Nanobody designs against a Lachnospiraceae acyltransferase

The starting design was a 112-residue nanobody (VHH) that rested all three CDRs on a patch of strands and loops of a Lachnospiraceae acyltransferase. All structures and binding effects described here were computed, not measured.

Target sequence: MENAAYISPKCFFGSNKMHFGKGTFINYASFFDGSADIWIGGNCNIGMDCRFITGTHLIEDPSRRAGRYIAEPINIGNGCWIGAGVTILPGVTIGDGTVIGAGAVVTSNCENNSIYAGVPAKLIRRID

Starting nanobody: EVQLVESGGGLVQAGGSLRLSCVASGITIKNKVMAWYRQPPGNERDWVATILEDQTDYADSVKGRFTVSRDNAKNTLYLQMNSLEPEDTATYYCWDASNLIWGQGTLVTVSS

Predicted starting complex, target first:
Amino acid sequence: MENAAYISPKCFFGSNKMHFGKGTFINYASFFDGSADIWIGGNCNIGMDCRFITGTHLIEDPSRRAGRYIAEPINIGNGCWIGAGVTILPGVTIGDGTVIGAGAVVTSNCENNSIYAGVPAKLIRRID
Amino acid sequence: EVQLVESGGGLVQAGGSLRLSCVASGITIKNKVMAWYRQPPGNERDWVATILEDQTDYADSVKGRFTVSRDNAKNTLYLQMNSLEPEDTATYYCWDASNLIWGQGTLVTVSS
């Protein structure tokens, strides 16, 4: 029998909209913004001190650049390895089996079975 | 090759119901994050519903009226749409987060 997701101490959950698949391990001190749903599939390893941000603002007038509030979900597939200190922005999907290097800022979708790293995160190489 | 094929769209009167199907090939949908999106005419794609294992959630505009489900034996994702309103008129897309694959879409038109 596979266990439910394991969540290490010090994580913050901004709402009840967090959905984790079986076998997923979430390490210490990760932050889950509650503005929209966060879906993480099974058998993922989420490093410590990650930030999953689902709320943002439209960029509007110079007098107040943070305009209309919007929320977009995050989707992470199965078997992903998210390095420590990774930030994932609203609306990002990360495909199955993808690795995100520590400290990366993921601003757009990541293909399955690949390695991404950097700020902004970019494809480093595909993996089998 | 992974493919998602939607069906079940059509013209329906307000207050009516439709069930959309999304048949997957090239993958098994069990345990995958799967979603329905819709694109109203002249607008961006909007999230409708997502399912992971037995966990589901819905956009506020459809909550209580739409139900996402799947049949693992048929490798098929469903969207049961009840109490349809003209504002539900859109092309509905099946989305596989695991492979970042969209289906081709099925058009739903709700007339008043």

With residues numbered sequentially along each chain, binder Val33, Thr50, Leu52 and Asp57 surrounded target Trp39. CDR2 also hydrogen-bonded to the backbone of target Phe20 and Lys22. Binder Lys32 and Ser98 converged on target Asp96, while binder Leu100 lay against target Thr93 and Asn109 to Glu111. Each design added replacements to the baseline, the best design up to that point, and was compared with it.

1. K32Y+E53K+W95N was strongly disfavored by the calculation. The replacements removed Lys32's salt bridge to target Asp96, the Glu53 side chain that bonded to the backbone of target Lys22, and the Trp95 ring beside target Thr93. A lysine at 53 might also have repelled target Lys22, but no reliable pose emerged to test this.

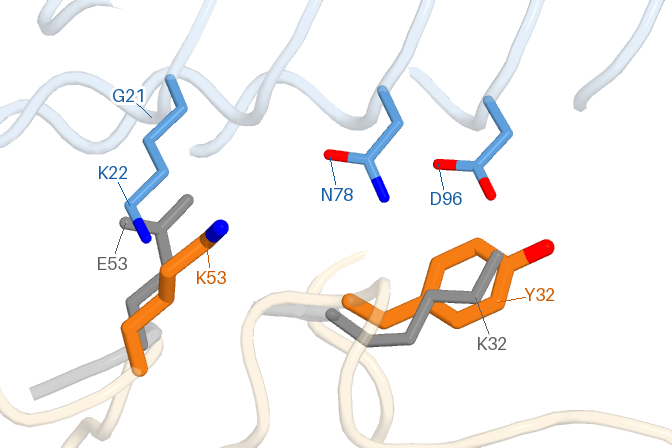
E53K and K32Y overlaid on the baseline pose near target Lys22 and Asp96, with old side chains gray, new ones orange and target residues blue. The close-ups each come from a single predicted structure, whose polar contacts are dashed; a bond that most other predictions lack is treated as absent in the text.

2. N31W+T50Y+L100R was expected to reduce affinity sharply. Asn31 had made a backbone hydrogen bond to target Asn78, Thr50 had touched target Trp39, and Leu100 had covered target Thr93 and its neighbors. All three new side chains were larger, so crowding was plausible, although the complex could not be modelled with confidence.

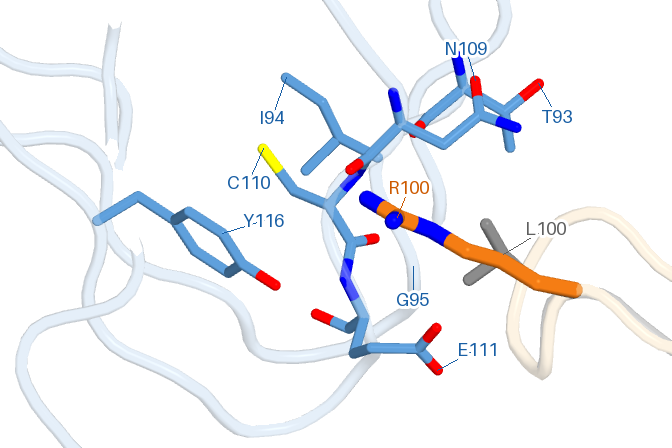
L100R overlaid on the baseline pose near target Thr93, Asn109, Cys110 and Glu111.

3. L52S+L100I was expected to be a much weaker binder. Leu52 in CDR2 had spanned target His19, Phe20, Trp39 and Gly41, a surface that serine was probably too small and polar to cover. Isoleucine kept position 100 hydrophobic but changed its branching. The pose became uncertain, and neither replacement could be singled out.

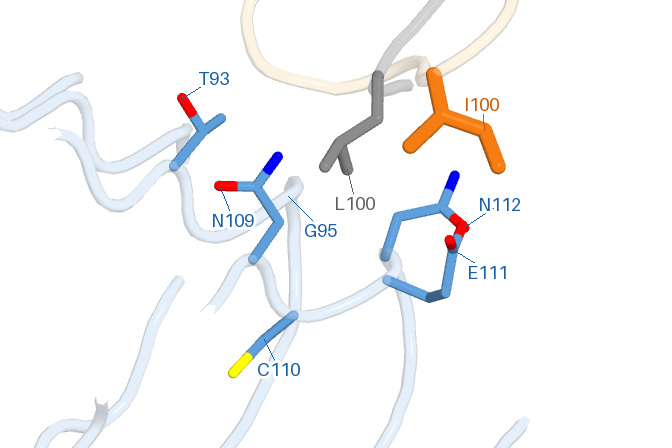
L100I overlaid on the baseline pose near target Thr93 and Asn109 to Asn112.

4. The calculation heavily disfavored K32R+T50S+S98D. Arginine preserved the charge at 32, and serine only removed a methyl group beside target Trp39. Aspartate at 98, however, put an acid where serine had hydrogen-bonded to target Asp96. Repulsion was a reasonable inference, with no dependable structure to support it.

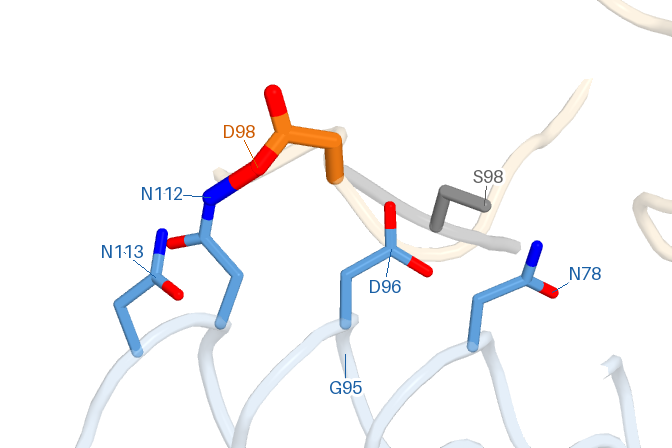
S98D near target Asn78, Gly95, Asp96 and Asn112.

5. K30E+D57S was expected to enhance affinity and became the baseline. Asp57 in CDR2 had sat close to the like charge of target Asp37. Ser57 hydrogen-bonded to that residue and stayed against target Trp39. This may have helped, but the charge reversal at position 30, which made no persistent contact before or after, could also have contributed.

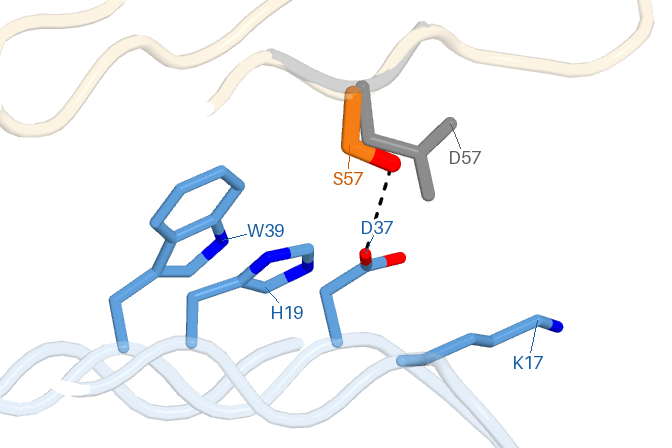
D57S near target Lys17, His19, Asp37 and Trp39.

6. For I51L+L52N+T56R, a large drop in affinity was expected. Ile51 and Thr56 had only grazed target Trp39, whereas Leu52 had nestled between it and target His19, Phe20 and Gly41. A polar amide may have suited that surface poorly, though the new pose was too uncertain to tell.

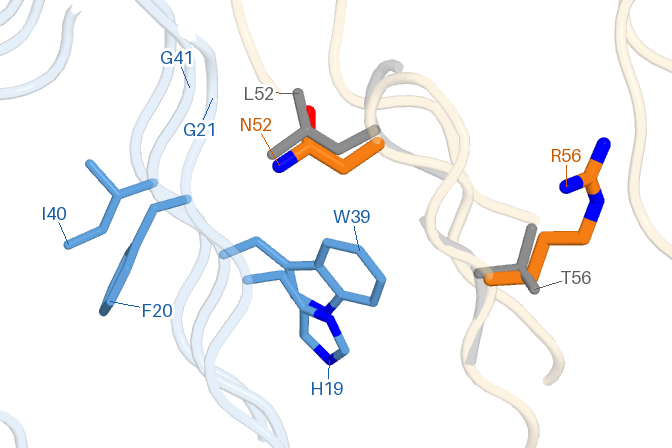
L52N and T56R overlaid on the baseline pose near target His19, Phe20, Trp39 and Gly41.

7. T50A+I51S+E53V was strongly disfavored by the calculation. Ala50 still met target Trp39, and Ser51 remained marginal. Val53 touched target Lys22 but lost glutamate's hydrogen bond to its backbone and the contact with target Gly21. Binder Asn31 picked up a bond to that backbone, and Leu52 reached target Gly21. These gains apparently did not compensate, and binder Val33 and Leu100 also slipped from target Asn75 and Asn109, respectively.

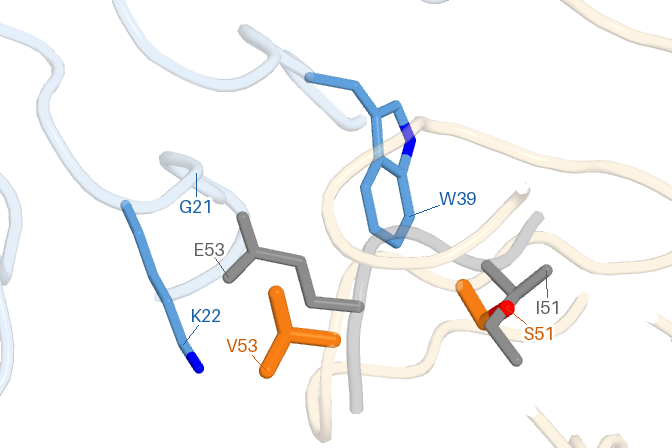
E53V and I51S near target Gly21, Lys22 and Trp39.

8. I51W+T56W+S98Y was expected to bind far more weakly. Two tryptophans replaced residues at the fringe of target Trp39, and tyrosine replaced the small serine bonded to target Asp96. The added bulk may not have fitted, as no credible binding arrangement was found.

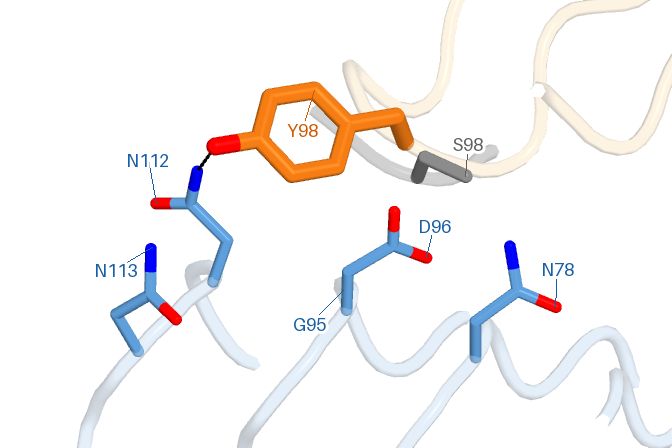
S98Y near target Asn78, Gly95, Asp96 and Asn112.

9. K32F+L52N was expected to reduce affinity greatly. Phenylalanine could not form Lys32's salt bridge with target Asp96, and asparagine offered target Trp39 less nonpolar surface than leucine. Two separate anchors changed together, and the placement of the nanobody was left unresolved.

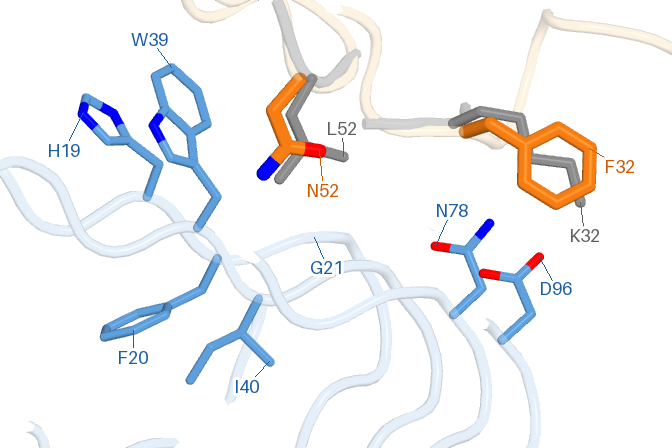
L52N and K32F overlaid on the baseline pose near target His19, Trp39, Asn78 and Asp96.

10. T50F+S98Y was disfavored by a wide margin in the calculation. Phenylalanine might in principle have stacked on target Trp39, where Thr50 had rested, but no trustworthy pose showed this. Tyrosine at 98 probably could not reproduce serine's short-range bond to target Asp96.

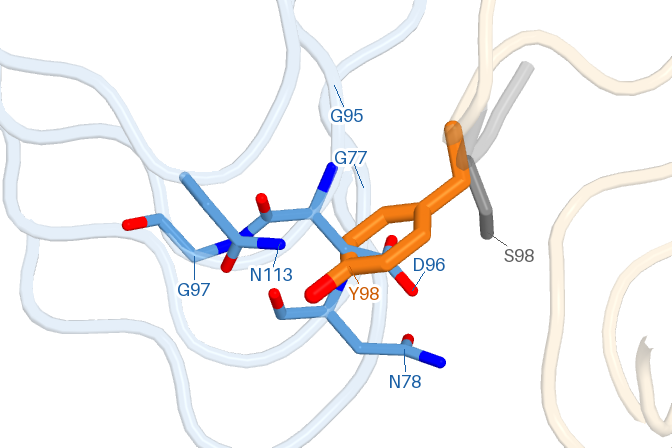
S98Y overlaid on the baseline pose near target Gly77, Asn78, Gly95 and Asp96.

11. A much weaker binder was expected from T50W+L52M+S57Y. All three CDR2 positions had touched target Trp39, and Ser57 had also bonded to target Asp37. Two large rings and a longer, flexible chain may have overfilled the space, but the model gave no firm contacts.

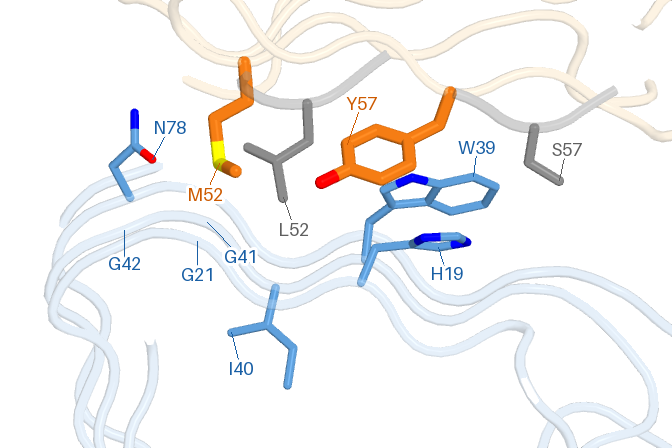
L52M and S57Y near target His19, Gly21, Trp39 and Gly41.

12. N31D+V33I was favored by the calculation, and both CDR1 replacements were carried forward. Asp31 kept the hydrogen bond to target Asn78, which relied on backbone atoms. Ile33 stayed on target Trp39 with one more carbon than valine, perhaps fitting more snugly. However, it lost target Asn75 in this model, and binder Leu52 lost target His19, so the contacts did not explain the gain.

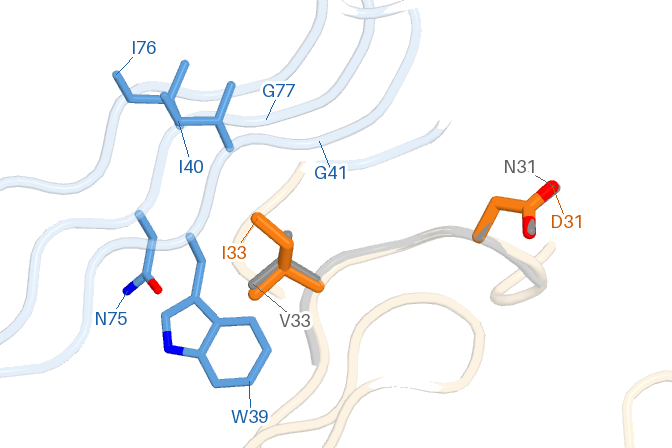
V33I and N31D near target Trp39, Gly41, Asn75 and Gly77.

13. T56S+S57D+Y58A was expected to be a stronger binder and became the baseline. Ser56 remained peripheral to target Trp39, and position 58 had no lasting contact as either residue. The restored Asp57 gave up serine's hydrogen bond and again lay against target Asp37, so that like-charge pairing was evidently tolerable. Binder Trp47, in the framework, newly reached target Asp37 and Pro73, and Leu52 regained target His19. Trimming the neighboring side chains may have allowed a closer fit, though no replacement was tested alone.

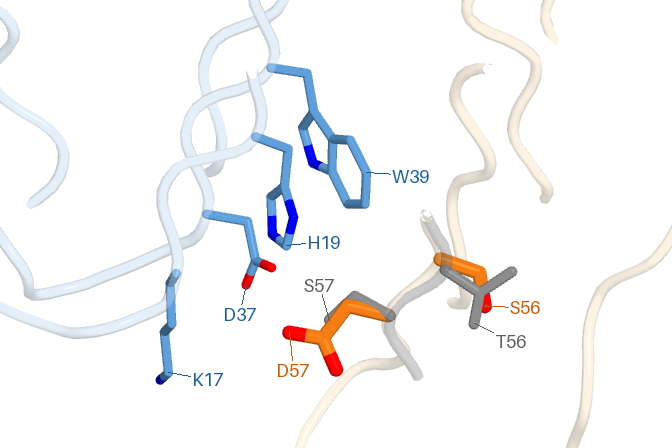
S57D and T56S near target Lys17, His19, Asp37 and Trp39.

14. T50R+S56I+N99I was expected to lower affinity substantially. Arg50 still touched target Trp39 and Ile56 still skimmed it, while Ile99 traded asparagine's hydrogen bond to target Asn112 for simple packing. Binder Trp95 gained target Asn75, but Trp47 lost target Asp37 and Pro73, and Gln55 lost target His19. The larger CDR2 side chains may have pushed that edge away.

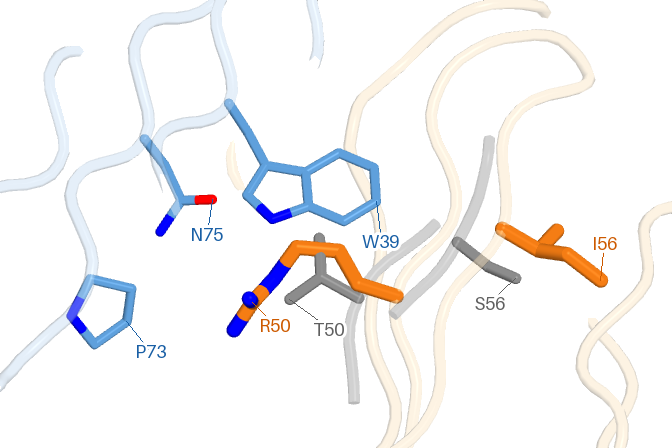
T50R and S56I near target Trp39, Pro73 and Asn75.

15. The calculation strongly disfavored I33F+N99G. In the baseline, Ile33 had fitted against target Trp39 and Asn75, where a ring may have been too large. Glycine removed the side chain that had bonded to target Asn112. No well-defined pose remained to distinguish these effects.

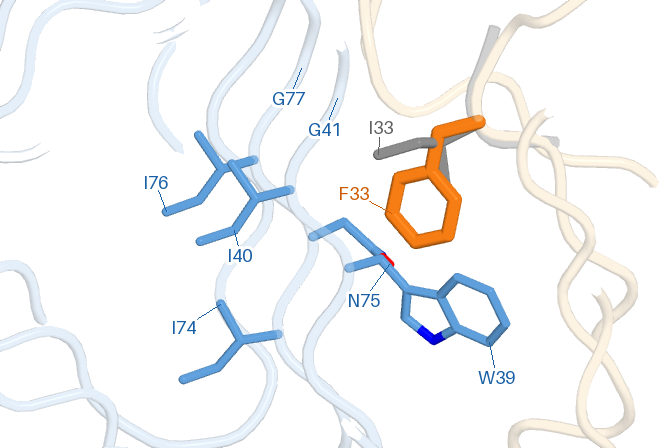
I33F overlaid on the baseline pose near target Trp39, Gly41, Asn75 and Gly77.

16. T50M+L100I was expected to reduce affinity. Met50 kept target Trp39 and, like binder Trp95, reached target Asn75, but binder Ile33 and Ala97 lost that residue. Ile100 retained target Thr93 while losing Asn109, Cys110 and Glu111, suggesting that leucine's shape fitted this loop better. Binder Lys32's salt bridge to target Asp96 also disappeared.

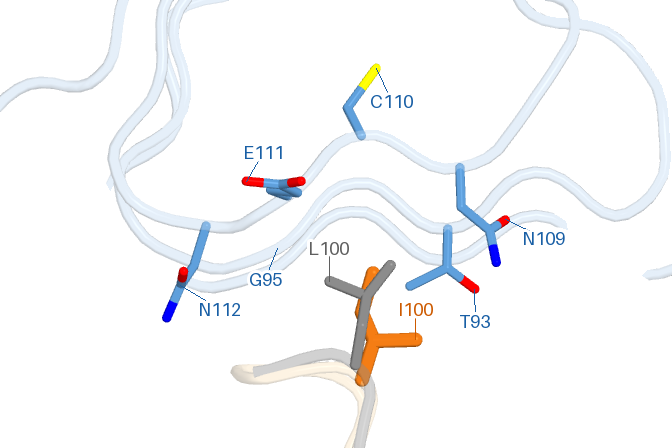
L100I near target Thr93 and Asn109 to Asn112.

17. S56T+S98F+N99F was expected to be a far weaker binder. Thr56 only brushed target His19 and Trp39. Phe98 lay on target Gly77, Gly95 and Asp96 without either of serine's hydrogen bonds, and Phe99 hardly reached target Asn112. Binder Leu100 lost target Cys110 and Glu111, and Trp47 lost target Pro73. Aromatic surface seemed a poor substitute for CDR3's polar bonds.

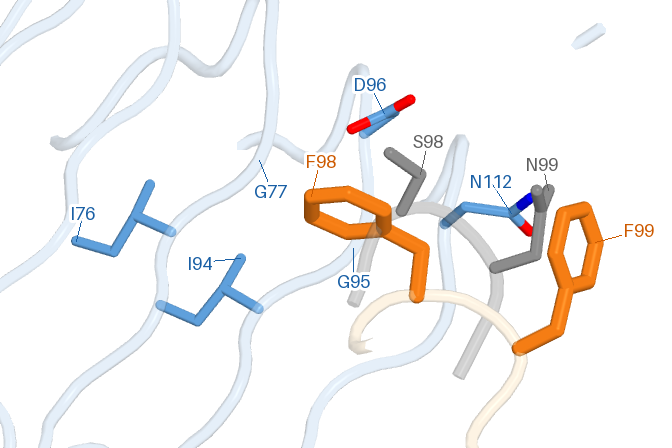
S98F and N99F near target Gly77, Gly95, Asp96 and Asn112.

18. L52I+S56D+D57N was disfavored by the calculation. Asn57 replaced the like-charge pairing with a hydrogen bond to target Asp37, binder Trp47 gained target Trp39, and Asp56 stayed marginal. Ile52, however, kept only target Trp39 and Gly41, losing His19 and Phe20. That lost coverage may have outweighed the new bond.

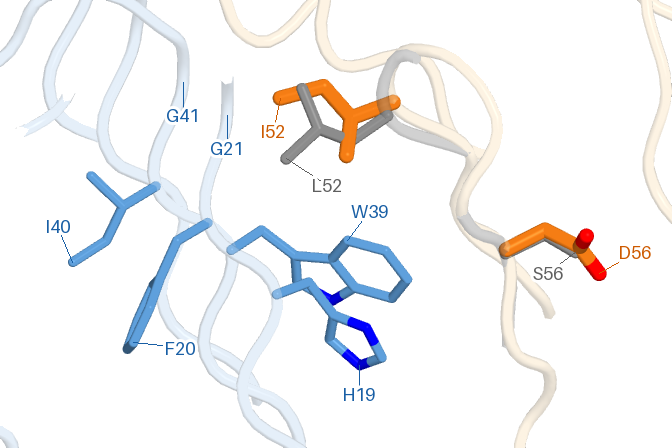
L52I and S56D near target His19, Phe20, Trp39 and Gly41.

19. With D31S+T50E, affinity was expected to fall steeply. Serine could in principle have kept the backbone bond to target Asn78. Glutamate put a longer, charged side chain against target Trp39, where burial could have been costly. The pose was not reliable enough to confirm either idea.

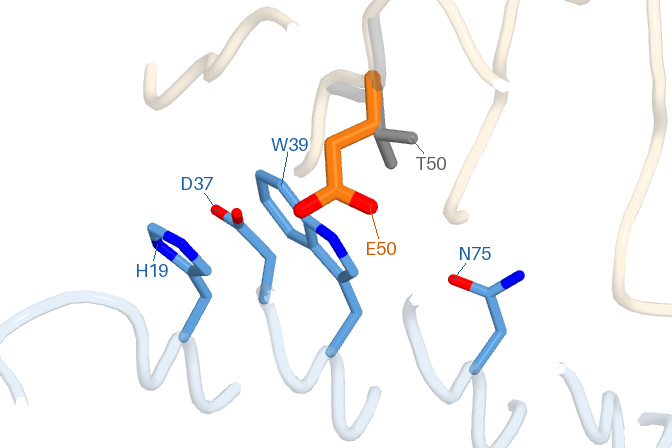
T50E overlaid on the baseline pose near target His19, Asp37, Trp39 and Asn75.

Design 13 was the best overall. It differed from the start by K30E+N31D+V33I+T56S+Y58A, had a confidently modelled interface and was expected to be a much stronger binder.

Final nanobody: EVQLVESGGGLVQAGGSLRLSCVASGITIEDKIMAWYRQPPGNERDWVATILEDQSDAADSVKGRFTVSRDNAKNTLYLQMNSLEPEDTATYYCWDASNLIWGQGTLVTVSS

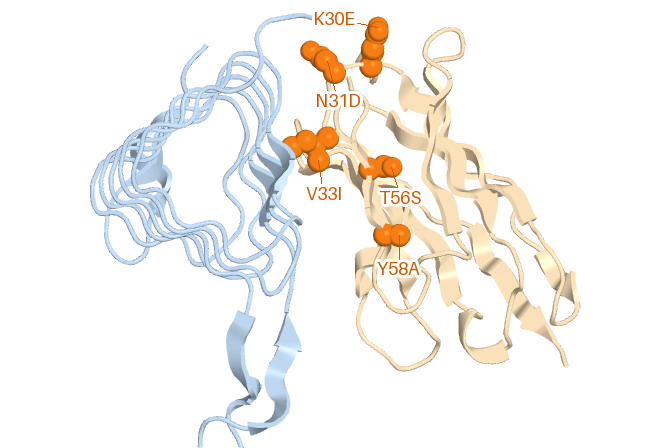
The final complex, with the target pale blue, the binder pale orange and side chains that differ from the start as orange spheres.

The predictions favored moderately sized side chains around target Trp39: isoleucine at binder position 33, threonine at 50 and leucine at 52, with framework Trp47 reaching target Asp37 and Pro73. Binder Glu53 and Gln55 supplied hydrogen bonds to the target backbone at Lys22 and Phe20. Position 57 accepted serine or aspartate, depending on context, and the best design had small residues at 56 and 58.

On the other side, the predictions favored binder Lys32 and Ser98 at target Asp96, Asp31 with its backbone bond to target Asn78, Asn99 at target Asn112, and Leu100 across target Thr93 and Asn109 to Glu111. They argued against adding aromatic bulk around target Trp39 or in CDR3, giving up those polar bonds, or exchanging either leucine, even for isoleucine. Because replacements always came in groups, these preferences remained inferences for any single position.